The target is a Spy/CpxP family protein refolding chaperone from Undibacterium.

Target sequence: MKRHQQWIISGLLAAVCSSAAWAQTPPPPPPAEPGHPHHPAGQMDMEKWHEKARERMAKRQAELHDQLKITAAQEGVWKTFIQSMEPKMPPKPRDPHEMDKLNAVERMEKNLDGMREHQAQMQTRLTAMKNLYAALNPEQQKIFDEQHKRIKKEMQDRMAKQMMRRDPPAPDRP

Starting minibinder sequence: MSFAEEMMRMLYRKIESFSKEDLEELIKDVQDFHPYLGPMTGEEEYLLIKNLIKLAKMAEEGKSAEEMRKLIEEYIRRVQ

Co-folded model of the target and the binder:
């Protein structure tokens, strides 16, 4: 299997934690340097970012594997679980001009198809998660639950920080 | 309104406050938390990431907020 390219990319991009804390003021003067990478258009950039995402996910999954102390008997269900969570390159969309030709009915049909695709992806992940969880012992299940809560909280905190300068959260009313 | 549209409308209002690094963090967040974000089709995800990459490059190149807003407007029209 030739999947170890993920860690090679990790070694090349060691600046995982970039310091973005200084972006309070108007943008600085533009750099005087001309562009530089002589690579094809946005397809290469999409591939490069996708590989970085695979690297981050592989690292997260390796950490979870170690935290759970996955046994040899559990490796099969573990493999199916991480495959269900693997980042996939999103499909390249149709030409934007073709999108502009859609009438209202066609747009609604496309929206419904997209919702069905999303639901199917969630179902696949849920099924794999159920199978893994059922194979975990109670101590492993506690760790899994805690890590899942931590990831969800991390996501919520990061999204709120990035988007909520304008939208205060509504008060919770049980 | 989809998560992708909400993000791009926020960027439209606030683009002057986003550095290249800030925009790159958004790319990572979309990629890493995609399963937990609201409904987003594969095409919406592709376009969101592609345009965030373009915006990050424009910020690095010192492009004006006006130029970046034109890109964001085009995206918003396309995903409706």

All structures and outcomes here are computed predictions, unverified by experiment.

Could mutating the binder's Glu45 to Arg and Glu61 to Arg cost it some grip on the target?

Result: No, the predicted grip stays as before. Position 45 in helix 3 rests against target Pro90 with either charge, and position 61 makes no steady contact. The starting sequence remains the working design.

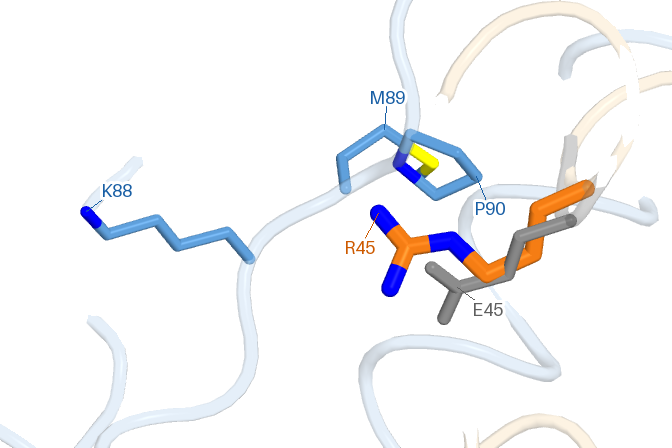
Glu45 to Arg near target Lys88, Met89 and Pro90, with the old side chain gray, the new one orange and target residues blue. Dashes in these pictures mark polar contacts in a single prediction; the text counts only contacts that most of the models share.

With Ile27 to Val and Glu61 to Phe, does binding match, exceed or fall short of the working design's?

Result: Predicted binding roughly matches it. The smaller Val27 in helix 2 still meets target Trp49, suggesting that a compact nonpolar group suffices, and Phe61 finds no steady partner. Neither mutation is kept.

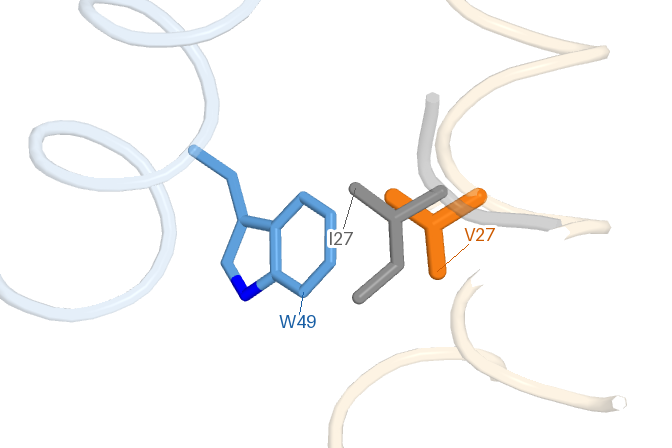
Ile27 to Val beside target Trp49.

Do Lys28 to Glu and Gly38 to Arg bring about stronger binding?

Result: Yes, stronger binding is predicted. Lys28 lay against target Trp49 and the like-charged Arg56; Glu28 keeps both contacts and forms a salt bridge with Arg56, a plausible source of the gain. In the loop, Gly38 grazed target His118, while Arg38 has no steady contact, though its contribution cannot be excluded. Both mutations enter the working design.

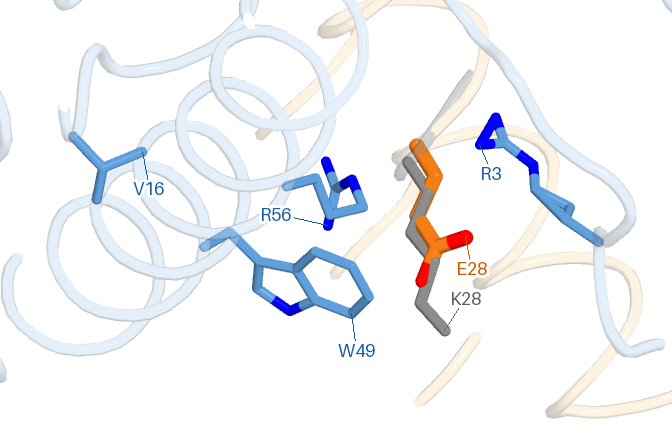
Lys28 to Glu with target Trp49 and Arg56.

Is the mutant carrying Glu21 to His and Glu28 to Leu predicted to be the better binder?

Result: No, it is predicted to be worse. Position 21 has no steady contact either way. Leu28 still touches target Trp49 and Arg56 but cannot pair with the arginine's charge, and hydrogen bonds to target Gln162 and Met163 disappear elsewhere. These losses may matter together, and the mutant is set aside.

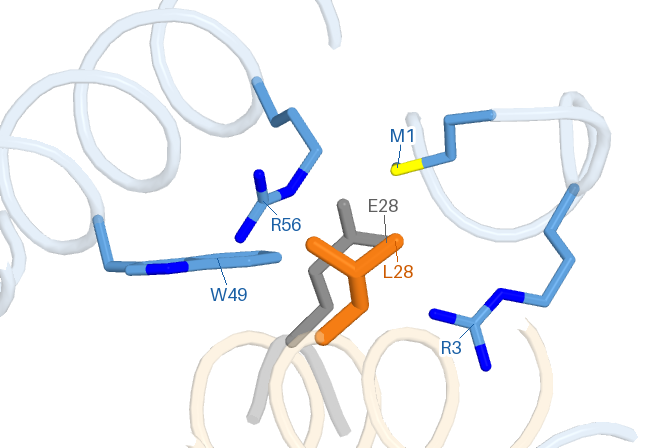
Glu28 to Leu with target Trp49 and Arg56.

Do Glu6 to Trp and Ile27 to His make a worse binder than the working design?

Result: Yes, far worse in the prediction, so both are dropped. Trp6 in helix 1 covers target Met159 and Met163, where Glu6 only brushed Met163. His27 adds a backbone hydrogen bond to target Trp49, but binder Gln31 loses its own bond to that residue. A polar ring may suit this spot less than Ile or Val, although the tryptophan's bulk could also be responsible.

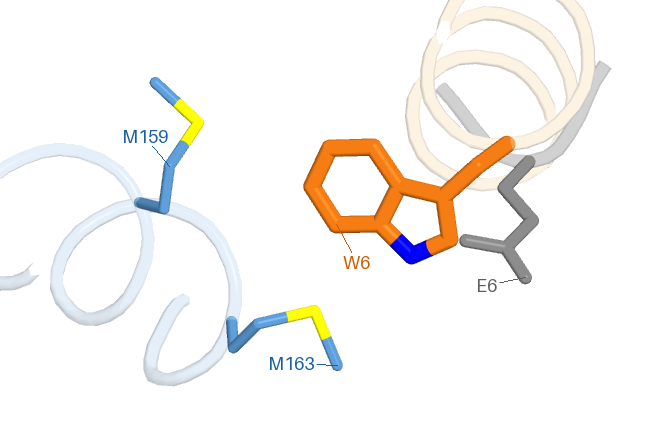
Glu6 to Trp with target Met159 and Met163.

Could Phe33 to Tyr and Glu45 to Tyr loosen the binder's hold?

Result: No, the modelled hold is about the same. Tyr33 in helix 2 preserves contact with target Met155 and Arg158, reaches Ile151 and hydrogen-bonds to Glu154. Tyr45 leans on target Pro90 as the glutamate did. The added contacts bring no clear benefit, and the working design stands.

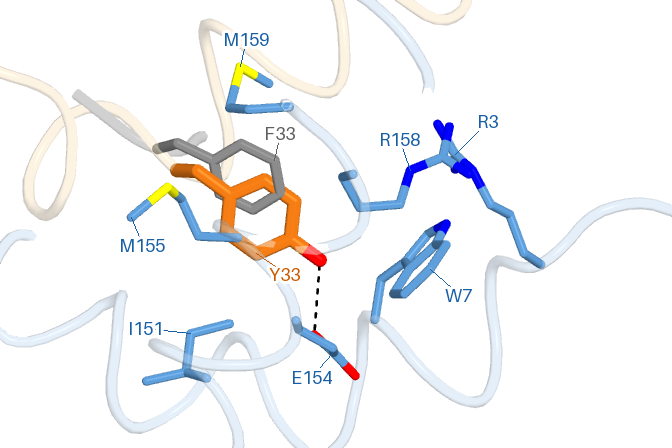
Phe33 to Tyr with target Ile151, Glu154, Met155 and Arg158.

With Glu24 to Phe and Leu26 to Tyr, does the binder retain, exceed or fall short of its current binding?

Result: It is predicted to fall far short. These helix 2 positions still touch target Trp49 and Gln162, respectively, but the binder shifts and helix 1 loses contacts with target Met159 and Met163. The larger rings may not fit the original arrangement. Both are discarded.

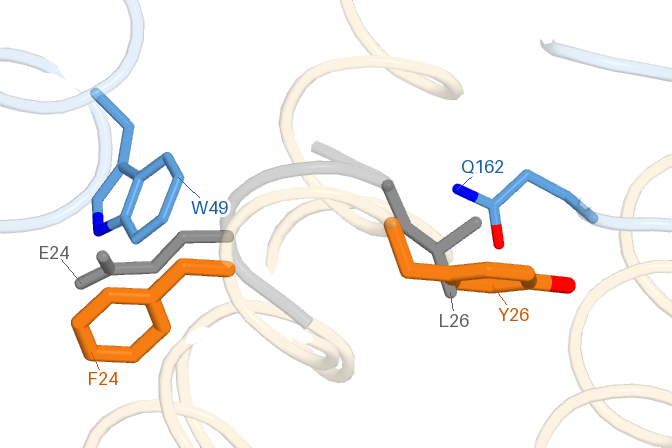
Glu24 to Phe and Leu26 to Tyr with target Trp49 and Gln162.

Do Asp32 to Gln and Gly42 to Trp strengthen binding?

Result: No, predicted binding weakens, and neither is kept. Trp42 in helix 3 spreads across target Lys88, Pro90, Pro91, Glu117 and Gln121, where glycine only skimmed the prolines. Gln32 in helix 2 trades a salt bridge with target Arg56 for a hydrogen bond to Arg60. The lost charge pair may outweigh the added surface.

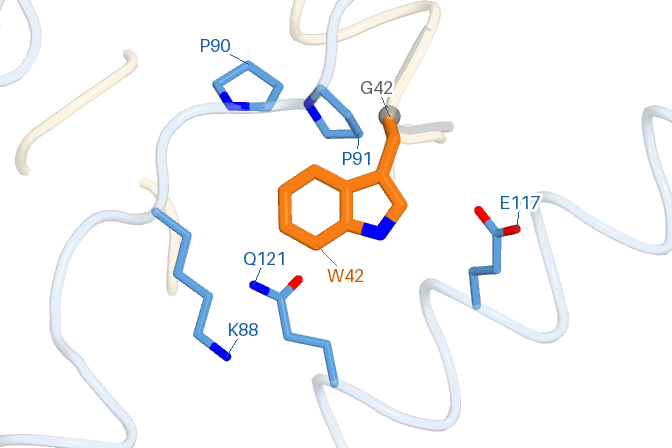
Gly42 to Trp with target Lys88, Pro90, Pro91, Glu117 and Gln121.

Is the mutant with Glu28 to Ile and Phe33 to Tyr expected to be the better binder?

Result: No, it is predicted to be comparable. Ile28 gives up the salt bridge to target Arg56 but adds contact with Lys52 and Ala53, while Tyr33 extends to target Arg60 and Ile151. Binder Glu25 and Asp29 now pair with Arg56, which may explain why removing Glu28 is tolerated here. The working design is unchanged.

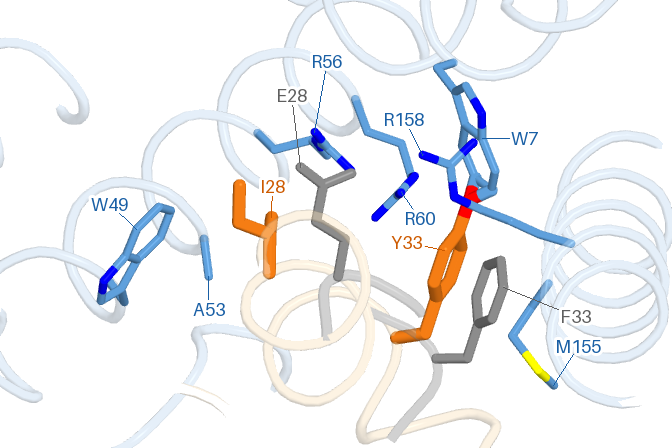
Glu28 to Ile and Phe33 to Tyr with target Trp49, Ala53, Arg56, Arg60, Met155 and Arg158.

Is binding worse with Phe33 to Val and Tyr46 to Ser?

Result: No, it is computed to be about equivalent. In a shifted pose, Val33 lies against target Met155 and Met159 and leaves Arg158. Ser46 in helix 3 loses the ring's contacts with target Met46 and Lys92, but keeps Pro90 and Pro93 and hydrogen-bonds to the Pro91 backbone. Neither aromatic ring appears indispensable, but the mutant is not adopted.

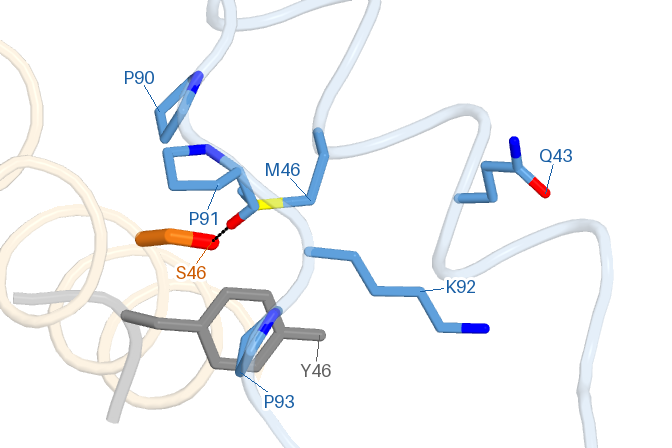
Tyr46 to Ser with target Met46 and Pro90 through Pro93.

Could Met7 to Lys and Pro35 to Asn cost the binder some grip?

Result: No, the predicted grip tightens. Lys7 in helix 1 settles against target Met159 and Met163, which Met7 only brushed, presumably using its hydrocarbon stem. Pro35 in helix 2 grazed target Arg125; Asn35 hydrogen-bonds to it through the backbone and touches target Pro87. The pose shifts, and binder Asp32 gains a salt bridge with target Arg158. Both mutations join the working design, their separate contributions unknown.

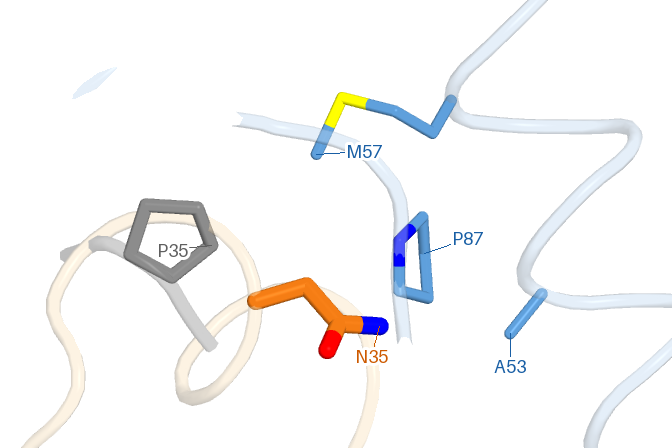
Pro35 to Asn near target Ala53, Met57 and Pro87, with the old binder laid onto the new pose.

With Phe33 to His and Lys57 to Gly, is binding retained, improved or reduced?

Result: Predicted binding is reduced. Phe33 nestled among target Met155, Gln156 and Met159, whereas the more polar His33 scarcely reaches Met155. Gly57 loses the salt bridge to target Asp45 and may make helix 3 less stable. The binder shifts, either mutation could contribute, and both are dropped.

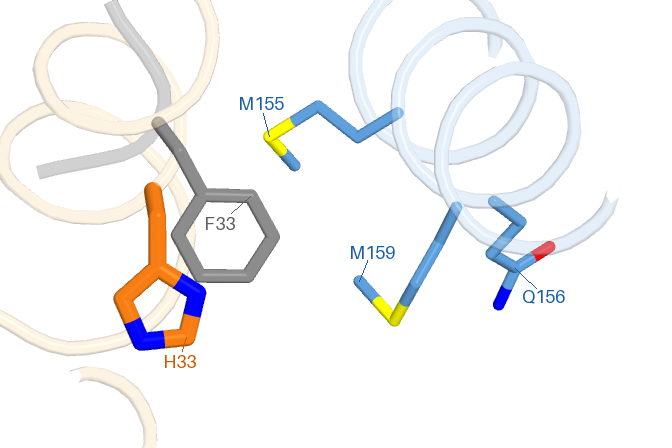
Phe33 to His with target Met155, Gln156 and Met159.

Do Arg13 to Phe and Asn35 to Glu produce stronger binding?

Result: No, modelled binding weakens, so neither is kept. Position 13 in helix 1 only skims target Pro168 either way. Glu35 leaves target Pro87 for His118 and Met122 and forms a salt bridge with Arg125. However, the pose moves, separating binder Lys7 from the target methionines and breaking the bridge from binder Asp32 to target Arg158. The new charge pair apparently fails to compensate.

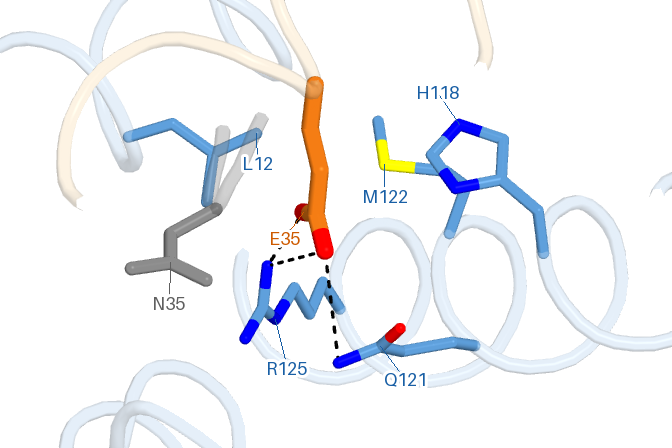
Asn35 to Glu with target His118, Gln121, Met122 and Arg125, with the old binder laid onto the new pose.

Are Glu25 to His and Asp32 to Ile predicted to give the better binder?

Result: No, the mutant is predicted to be far worse and is discarded. Position 25 is marginal before and after. Ile32 touches target Arg60 and Met155 but forfeits the salt bridges to both Arg56 and Arg158, and binder Phe33 loses target Met155 and Gln156. Together with the Gln32 mutant, this suggests that position 32 needs its negative charge.

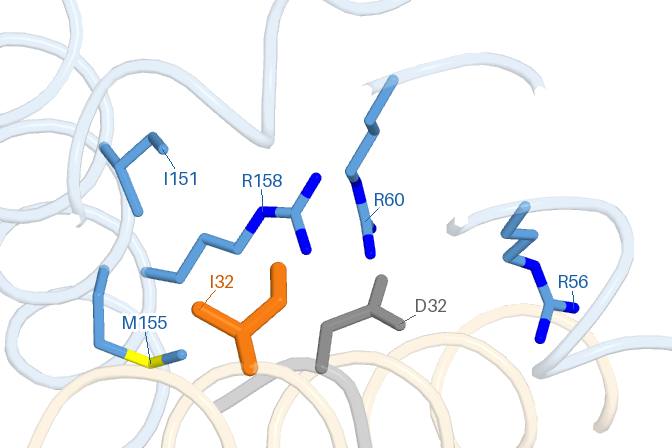
Asp32 to Ile with target Arg56, Arg60, Met155 and Arg158.

Do Glu45 to Arg and Lys57 to Val make a worse binder?

Result: Yes, it is predicted to be worse, and both are dropped. Arg45 stays on target Pro90 and adds a hydrogen bond to the Lys88 backbone, while Val57 loses the salt bridge to target Asp45. Because Arg45 was tolerated in an earlier design, that lost bridge is the likelier cause.

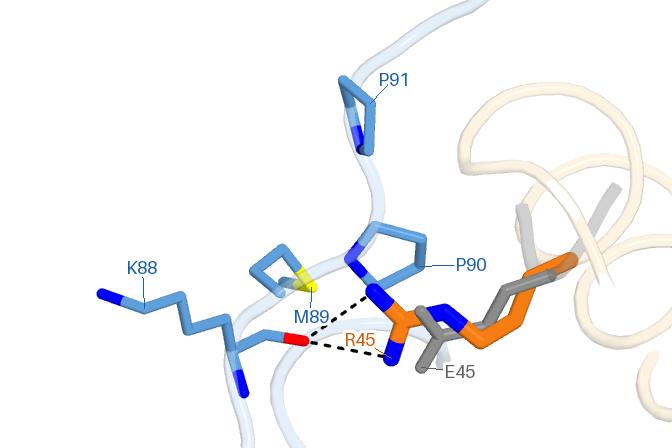
Glu45 to Arg with target Lys88 through Pro91.

Could Gly42 to Phe and Lys57 to Val loosen the grip?

Result: No, the predicted grip is about unchanged. Val57 again cannot form the bridge to target Asp45, but Phe42 lies against target Pro90, Pro91 and Gln121, where glycine hardly reached Pro90. The new packing may offset the loss. The working design stands.

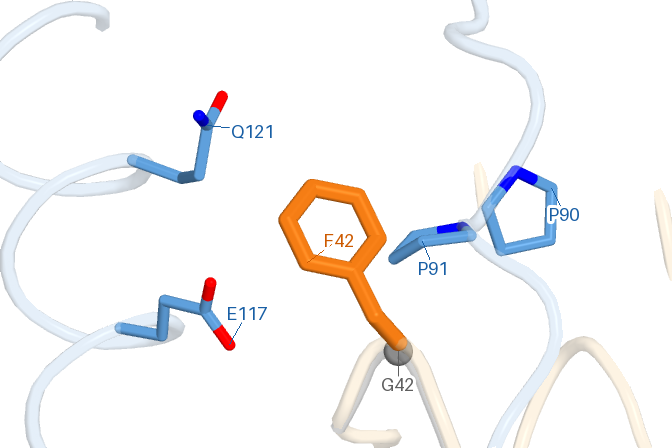
Gly42 to Phe with target Pro90, Pro91, Glu117 and Gln121.

The best design overall, predicted to bind better than the start, carries Met7 to Lys, Lys28 to Glu, Pro35 to Asn and Gly38 to Arg.

Final sequence: MSFAEEKMRMLYRKIESFSKEDLEELIEDVQDFHNYLRPMTGEEEYLLIKNLIKLAKMAEEGKSAEEMRKLIEEYIRRVQ

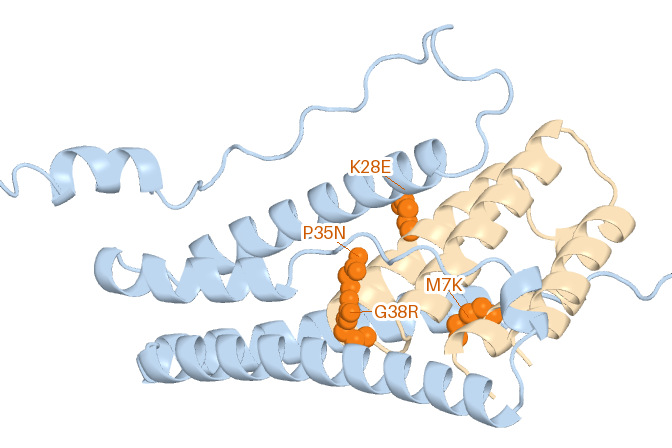
The final complex, with the target pale blue, the binder pale orange and side chains that differ from the start as orange spheres.

The predictions favor an acidic face on binder helix 2 toward target Arg56 and Arg158. Asp32 bridges both, Asp29 pairs with Arg158, and Glu28 sits by Arg56, though without its salt bridge in the final pose. They also favor hydrophobic side chains at binder position 27 against target Trp49 (Ile or Val) and at position 33 against target Met155 (Phe, Tyr or Val).

Around this core, binder Lys7 lies on target Met159 and Met163, Asn35 meets target Pro87 and Arg125, and Arg38 now hydrogen-bonds to target His118 and Gln121. Binder Lys57 supplies a positive charge for target Asp45 and seems worth keeping, while positions 45 and 61 look permissive.

Since every mutant pairs two changes, the cautions are inferences: avoid neutralizing position 32, placing histidine at 27 or 33, putting glutamate at 35, or adding aromatic rings at both 24 and 26. Extra contact from a bulky side chain does not by itself improve predicted binding to this target.